Engineer: The target is a nuclease-related domain-containing protein from Hymenobacter, possibly a single domain of it: MIERLLAHFPASAACVSTHTERLFYIYDQEGNQPCRHRTAMLAPTDLTVRNASAVAVHLIAIDHCLYNSSDSQRCDCALVRGEEIHFVEFKHGTNKNRASRLKECIPQLAAAINAFIRAGIIAPHSSVRAVACVGFAEQRPPRGAAIEARILQLNLLVPEVIVELFIDDSTEFN

The starting design is an 81-residue minibinder: EEFFFRRPDRREFRLGDNIYLYFDDDNIFVFFSGRSPSDPPDVTVEEDDDDDDAEITFTFGGITITIKFFADGTIYVSIES

The predicted pose of the binder on its target:
Amino acid sequence: MIERLLAHFPASAACVSTHTERLFYIYDQEGNQPCRHRTAMLAPTDLTVRNASAVAVHLIAIDHCLYNSSDSQRCDCALVRGEEIHFVEFKHGTNKNRASRLKECIPQLAAAINAFIRAGIIAPHSSVRAVACVGFAEQRPPRGAAIEARILQLNLLVPEVIVELFIDDSTEFN
Amino acid sequence: EEFFFRRPDRREFRLGDNIYLYFDDDNIFVFFSGRSPSDPPDVTVEEDDDDDDAEITFTFGGITITIKFFADGTIYVSIES
């Protein structure tokens, strides 16, 4: 997968970093900056990445790197291990607007997934994970009506692949 | 046609020649048999904050599908052509 990405985006090497830690964190930066990796959790808004096998995981900065300063709304980043990919969107804010932030994540996740399908980076009929990091960590809700509708919405927007939507501040490779 | 059901009941709907909608305990799948449509369907989602209900409407191949998710776990499906 990473080889196909690097072939499609001529300058993409600057947007890709490789990490082998069993536990690491991805954070979103304010001010039109790409997502970055760190080895310590410094904010509750960080995405926790569990990589128990310590196999190389590639962080791909999508927003503000692969796709710069445009009107297109693609998600923040993706994490790649072999043929496994997790798309990530950060929408942080107060508890009273979490549903609105989840709503905004769906088209951004779909746009990035469809862009990678059209570029030949993701094979048709493969499985994809999408992570909406919207501040549910303190109050991880049970699966409810709104979440069911957003799962189906995302799957309808990306019909060429099977998308599993996670509304969480963590993701796992294994 | 209109259907009401609850999870964990397994339900499968044919949404035209090439699309299947499948529900089980934890999953909602849309399967495209043979090939995917060239354009994504128009999808509208409406959330009811007061009742914790949500409704999704989409059109595919001249068929309009409405799915309502109720807070009590009931699912309503309407298929109109």

Where do they meet?

Analyst: The binder's strands lie against a helical stretch of the target, Ala145 to Leu157, and reach the target strand at Ile162. In what follows, residues numbered above 81 are the target's and the rest are the binder's. Every structure and binding outcome here is computed, not measured.

Engineer: With the starting design as the baseline, are proline in place of Asp25 and isoleucine in place of Val43 deleterious to binding?

Analyst: No, they are predicted to be advantageous, and this variant becomes the baseline. The longer Ile43 keeps Leu156 and trades Gln153 for Leu157, plausibly a better hydrophobic match. Pro25 only grazes Arg143, while Asn27 gains a hydrogen bond to the Val163 backbone. Either substitution could be responsible.

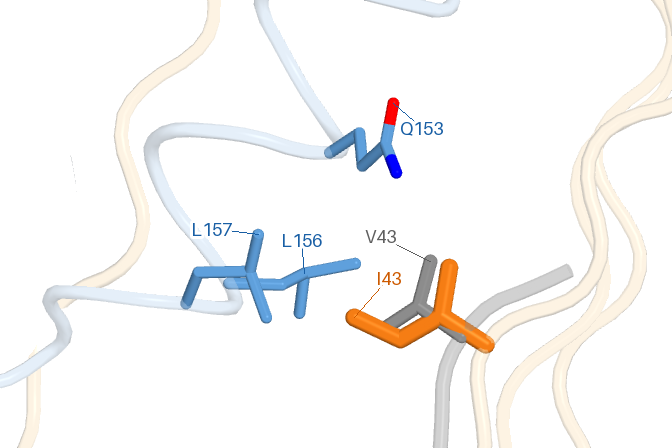
Isoleucine (orange) in place of Val43 (gray), with target Gln153, Leu156 and Leu157 in blue. These views use one predicted model apiece and draw its polar contacts as dashes; a bond that most other predictions lack is treated as absent in the text.

Engineer: Do glutamine in place of Arg7, leucine in place of Glu47 and alanine in place of Phe69 improve or spoil binding?

Analyst: They spoil predicted binding badly, leaving no reliable pose. The likely cost is removing two salt bridges, Arg7 to Glu148 and Glu47 to Arg150, along with the ring covering Ala145, Glu148 and Ala149.

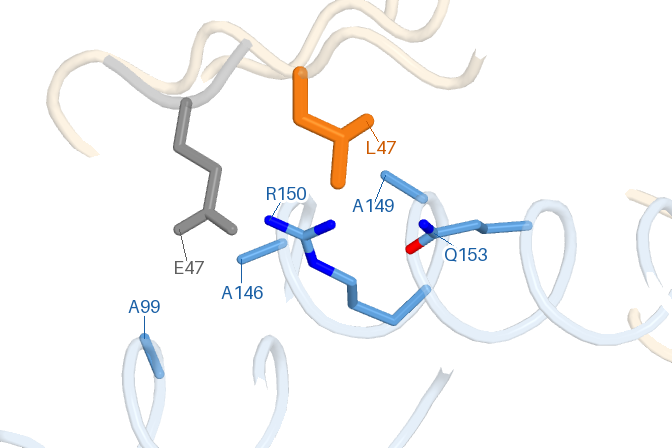
Leucine in place of Glu47, overlaid on the baseline pose near target Ala146, Arg150 and Gln153.

Engineer: Will the target be bound less tightly with tyrosine in place of Val30 and methionine in place of Phe58?

Analyst: Yes, far less tightly in the model. Met58 still meets Leu156, but Tyr30 loses it, and the hydrogen bonds from Asn27 to Val163 and Ile28 to Asn155 disappear. The bulky tyrosine may displace its strand.

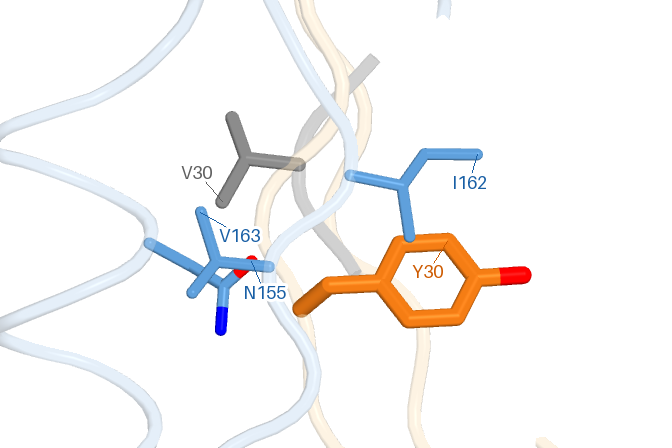
Tyrosine in place of Val30 near target Asn155, Ile162 and Val163, with the baseline overlaid on the new pose.

Engineer: Would arginine in place of Asp26, threonine in place of Asn27 and phenylalanine in place of Arg35 raise or lower binding?

Analyst: Raise it, by the prediction, so all three join the baseline. Position 26 exchanges a backbone hydrogen bond to Arg143 for packing against Glu164, whose charge may suit arginine. Thr27 keeps the Val163 backbone bond and adds one to Asn155, and Leu21 reaches Leu152. Loop position 35 has no stable contact before or after.

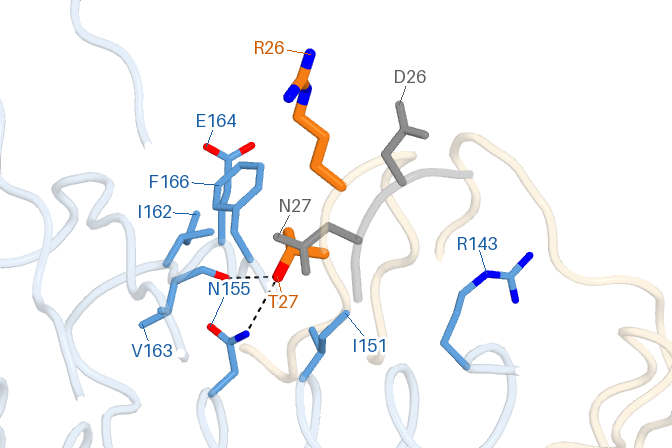
Arginine in place of Asp26 and threonine in place of Asn27, near target Arg143, Asn155, Val163 and Glu164.

Engineer: Are valine in place of Ile28, valine in place of Asp52 and isoleucine in place of Phe58 deleterious?

Analyst: Yes, severely so in the prediction, which finds no dependable pose. In the baseline, Ile28 rests on Glu148 and Leu152 and Phe58 on Leu156, while Asp52 only skims Ala145. Shrinking two packing side chains probably loosens the hydrophobic center.

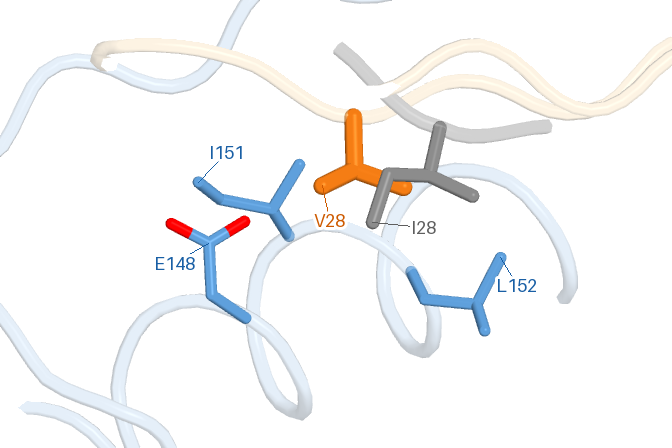
Valine in place of Ile28, near target Glu148, Ile151 and Leu152.

Engineer: Do tryptophan in place of Phe29, valine in place of Ile56 and aspartate in place of Gly61 tend to improve or spoil binding?

Analyst: They tend to spoil it in the model. Trp29 keeps Asn155 and Ile162, and Val56 keeps Leu152 while swapping Gln153 for Ala149. Leu21 loses Leu152. Position 61 has no lasting target contact, though its loop may need glycine's flexibility.

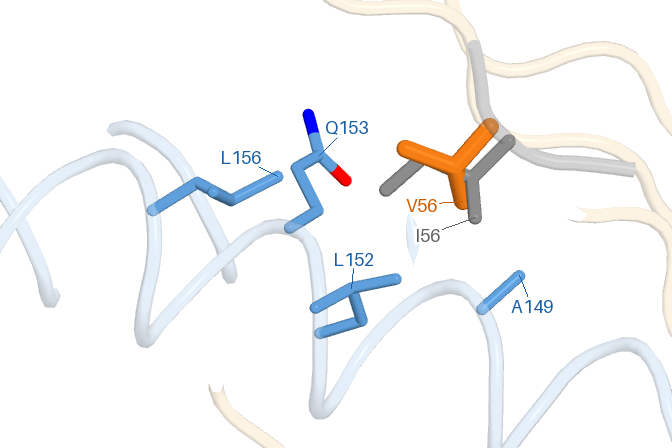
Valine in place of Ile56, near target Ala149, Leu152 and Gln153.

Engineer: Will binding be weaker with glutamate in place of Asp9 and tryptophan in place of Phe29?

Analyst: Yes, it is predicted to be much weaker. Trp29 retains phenylalanine's partners, loop position 9 stays off the interface, and Arg7 gains packing on Glu148. These contacts do not explain the drop.

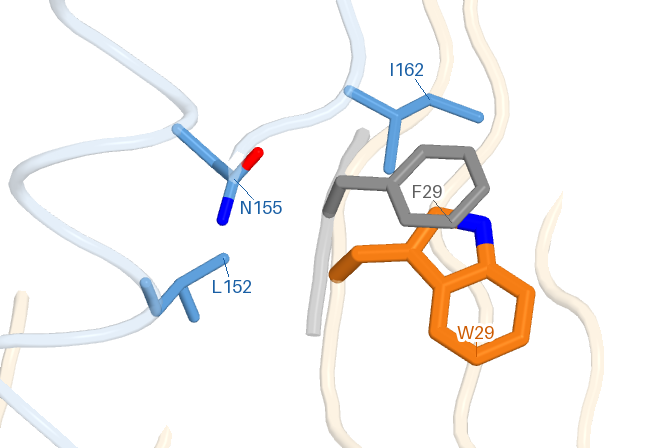
Tryptophan in place of Phe29, near target Leu152, Asn155 and Ile162.

Engineer: Would tyrosine in place of Arg7, threonine in place of Val45 and leucine in place of Phe69 raise or lower binding?

Analyst: The expected effect is a steep fall, with no trustworthy pose. Tyrosine cannot keep the Glu148 salt bridge, threonine adds polarity where Val45 meets Arg150 and Gln153, and leucine lacks Phe69's flat face. Any could contribute.

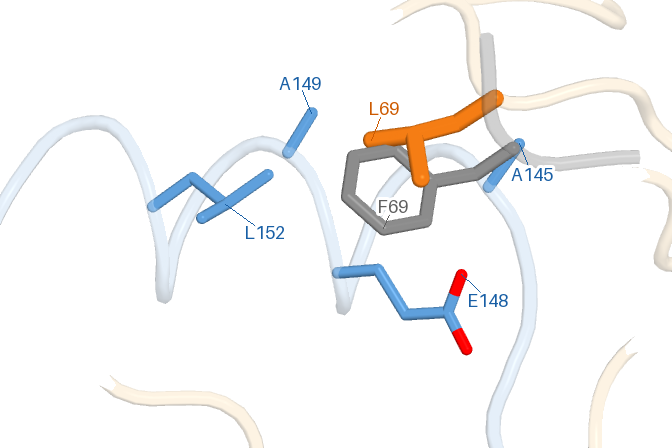
Leucine in place of Phe69, near target Ala145, Glu148 and Ala149.

Engineer: Are tryptophan in place of Phe29 and methionine in place of Pro40 deleterious?

Analyst: No, they are predicted to be about neutral, and the baseline stands. Trp29 again holds Asn155 and Ile162, Met40 newly brushes Leu157 from a loop, and Leu21 loses Leu152. Tryptophan can therefore be tolerated here, depending on what accompanies it.

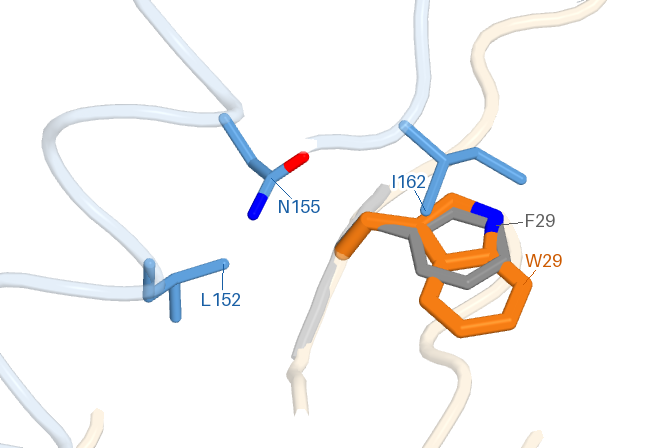
Tryptophan in place of Phe29, beside target Asn155 and Ile162.

Engineer: Do tyrosine in place of Ala54 and histidine in place of Ile56 improve or spoil binding?

Analyst: They spoil modelled binding. Tyr54 spreads from Ala145 onto Ala146 and Ala149, and His56 adds a hydrogen bond to the Ala149 backbone. However, Leu21 and Ile28 lose Leu152, and Ile43 loses Leu157. The new contacts seem not to repay that hydrophobic packing.

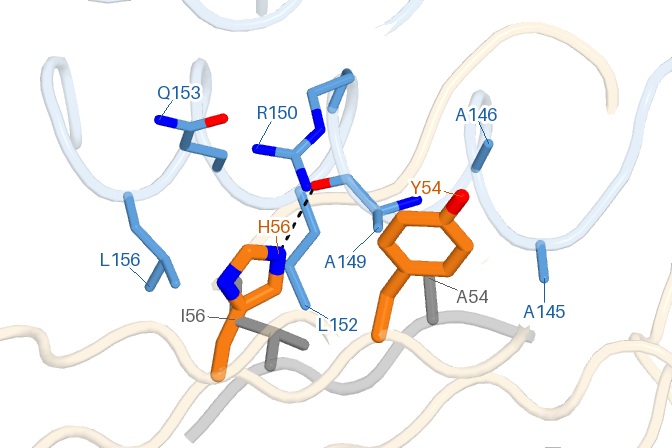
Tyrosine in place of Ala54 and histidine in place of Ile56, near target Ala145, Ala149, Leu152 and Gln153.

Engineer: Will the target be held less tightly with tyrosine in place of Phe69 and serine in place of Ala71?

Analyst: Yes, far less tightly, as computed. Tyr69 keeps the ring's partners, and Ser71 loses a faint touch on Ala145. Farther away, Arg26 leaves Glu164 and Thr27 loses its hydrogen bonds, so the added hydroxyls may disturb how the binder sits.

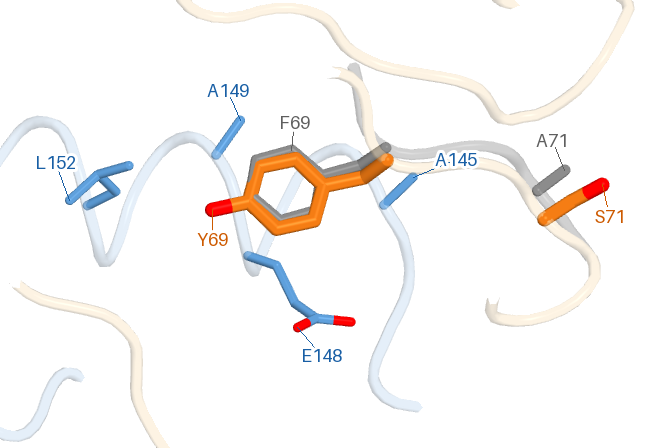
Tyrosine in place of Phe69 and serine in place of Ala71, near target Ala145, Glu148 and Ala149.

Engineer: Relative to the baseline, would serine in place of Thr27, valine in place of Ile43 and lysine in place of Phe70 raise or lower binding?

Analyst: Lower it, according to the model. Ser27 preserves threonine's hydrogen bonds, and position 70 still just skims Ala145. Val43 gives up Leu157 for Gln153, which again suggests that Leu157 matters, without isolating the effect.

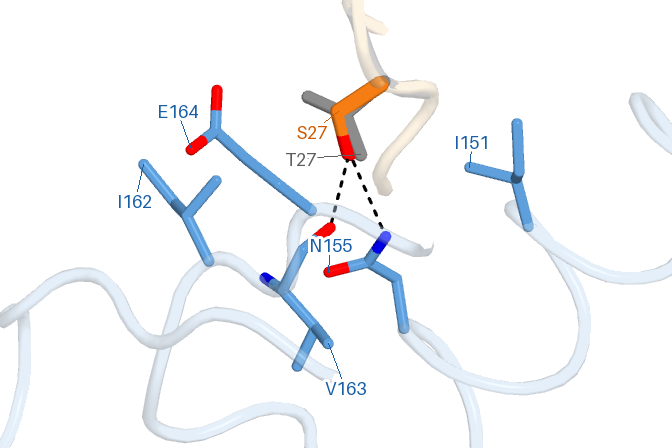
Serine in place of Thr27, near target Asn155 and Val163.

Engineer: Are glutamate in place of Asp9, asparagine in place of Arg14 and valine in place of Ile56 deleterious?

Analyst: No, predicted binding is about the same, and the baseline stays. Positions 9 and 14 lie off the interface. Val56 again trades Gln153 for Ala149, and Ile67 takes over from Leu21 on Leu152. Neither Glu9 nor Val56 seems enough alone to explain the earlier losses.

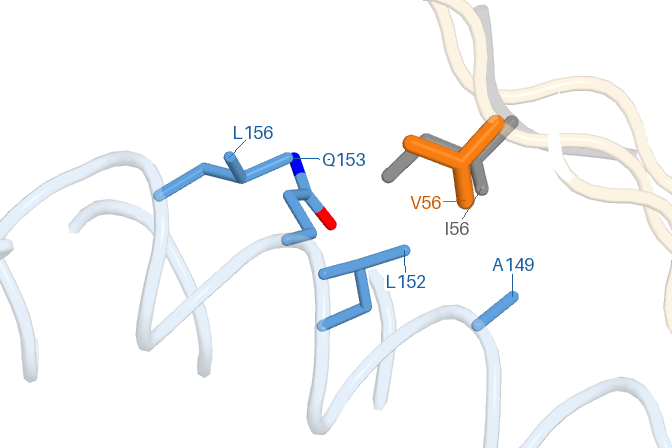
Valine in place of Ile56, beside target Ala149, Leu152 and Gln153.

Engineer: Do proline in place of Ala54 and serine in place of Phe69 improve or spoil binding?

Analyst: They spoil it greatly in the prediction, and no convincing pose emerges. Both original residues sit against Ala145. Serine is probably too small and polar to replace the ring, and proline, lacking a backbone NH, may disrupt its strand.

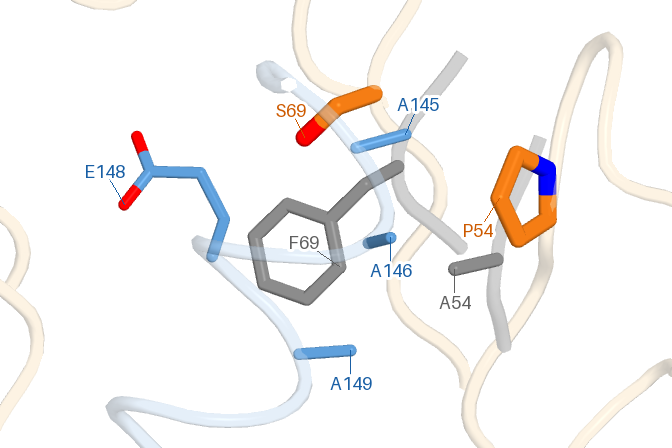
Proline in place of Ala54 and serine in place of Phe69, overlaid on the baseline pose near target Ala145, Glu148 and Ala149.

Engineer: Will binding be weaker with leucine in place of Ile43 and tryptophan in place of Phe69?

Analyst: Yes, far weaker in the model. Both positions keep their partners, Leu43 adds Gln153, and Trp69 hydrogen-bonds to Glu148. The contacts leave this unexplained, although the larger ring might fit poorly.

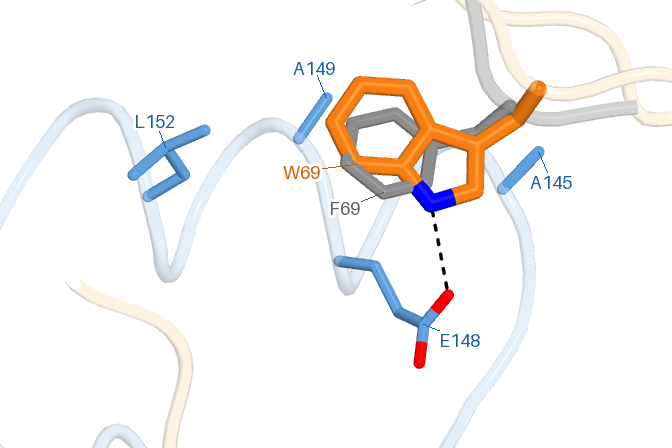
Tryptophan in place of Phe69, near target Ala145, Glu148 and Ala149.

Engineer: Would valine in place of both Glu47 and Phe69 raise or lower binding?

Analyst: It is expected to lower it sharply. Val47 meets Gln153 but forfeits the Arg150 salt bridge, and Val69 no longer reaches Ala149. The binder shifts, breaking Thr27's bond to Asn155. Asp49 pairs with Arg150 instead, apparently too little to compensate.

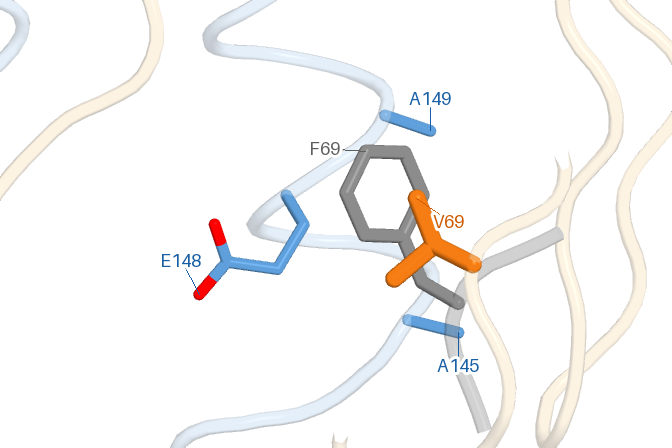
Valine in place of Phe69, near target Ala145, Glu148 and Ala149.

Engineer: Are glycine in place of Ala54 and proline in place of Ile56 deleterious?

Analyst: Yes, the predicted harm is large. Gly54 hardly reaches Ala145, and Pro56 abandons Leu152 and Gln153 for Ala149. The pose moves, and Ile43 loses Leu156 and Leu157. Glycine and proline are both poor strand formers, so their shared strand may distort.

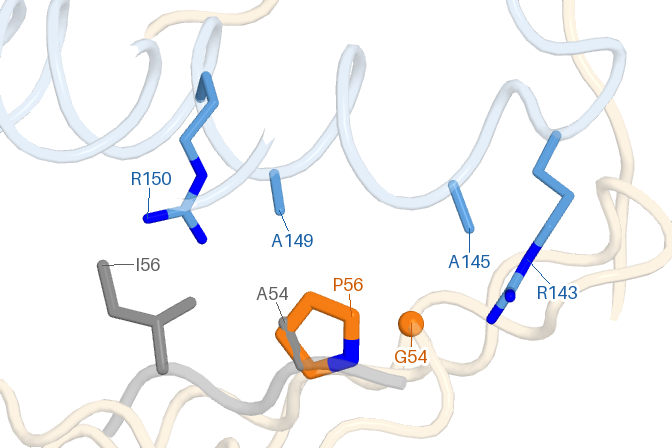
Glycine in place of Ala54 and proline in place of Ile56 near target Ala145 and Ala149, with the baseline overlaid on the new pose.

Engineer: Which design is best overall?

Analyst: The one carrying Pro25, Arg26, Thr27, Phe35 and Ile43, predicted to bind far better than the start: EEFFFRRPDRREFRLGDNIYLYFDPRTIFVFFSGFSPSDPPDITVEEDDDDDDAEITFTFGGITITIKFFADGTIYVSIES

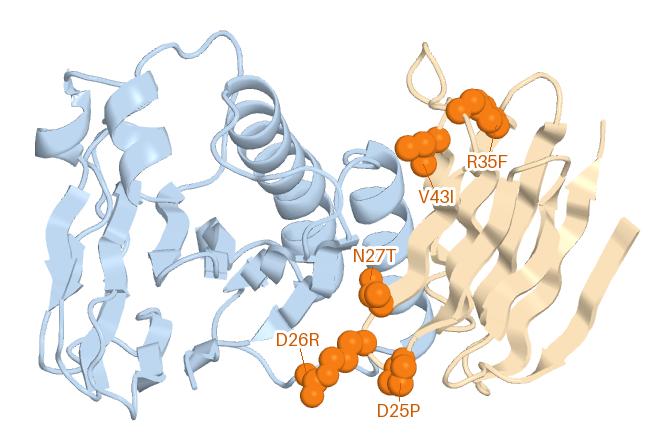
The final complex, with the target pale blue, the binder pale orange and side chains that differ from the start as orange spheres.

Engineer: What does this target want from a binder?

Analyst: The predictions favor a hydrophobic sheet against the helix: Leu21, Ile28 and Ile56 on Leu152, and Val30, Ile43, Phe58 and Phe60 on Leu156, with Ile43 also reaching Leu157. Over Ala145 they favor a small alanine at 54 and phenylalanine at 69. Every variant replacing Phe69 fares far worse, though each carries other substitutions too.

Around that center, they favor Arg7 and Glu47 pairing with Glu148 and Arg150, arginine at 26 beside Glu164, threonine at 27 bonding to Asn155 and the Val163 backbone, and an aromatic ring at 29 on Ile162. They disfavor combinations that trim Ile28 and Phe58, put bulky rings at 30 or 54, or bring proline or glycine into the strand carrying 54 and 56.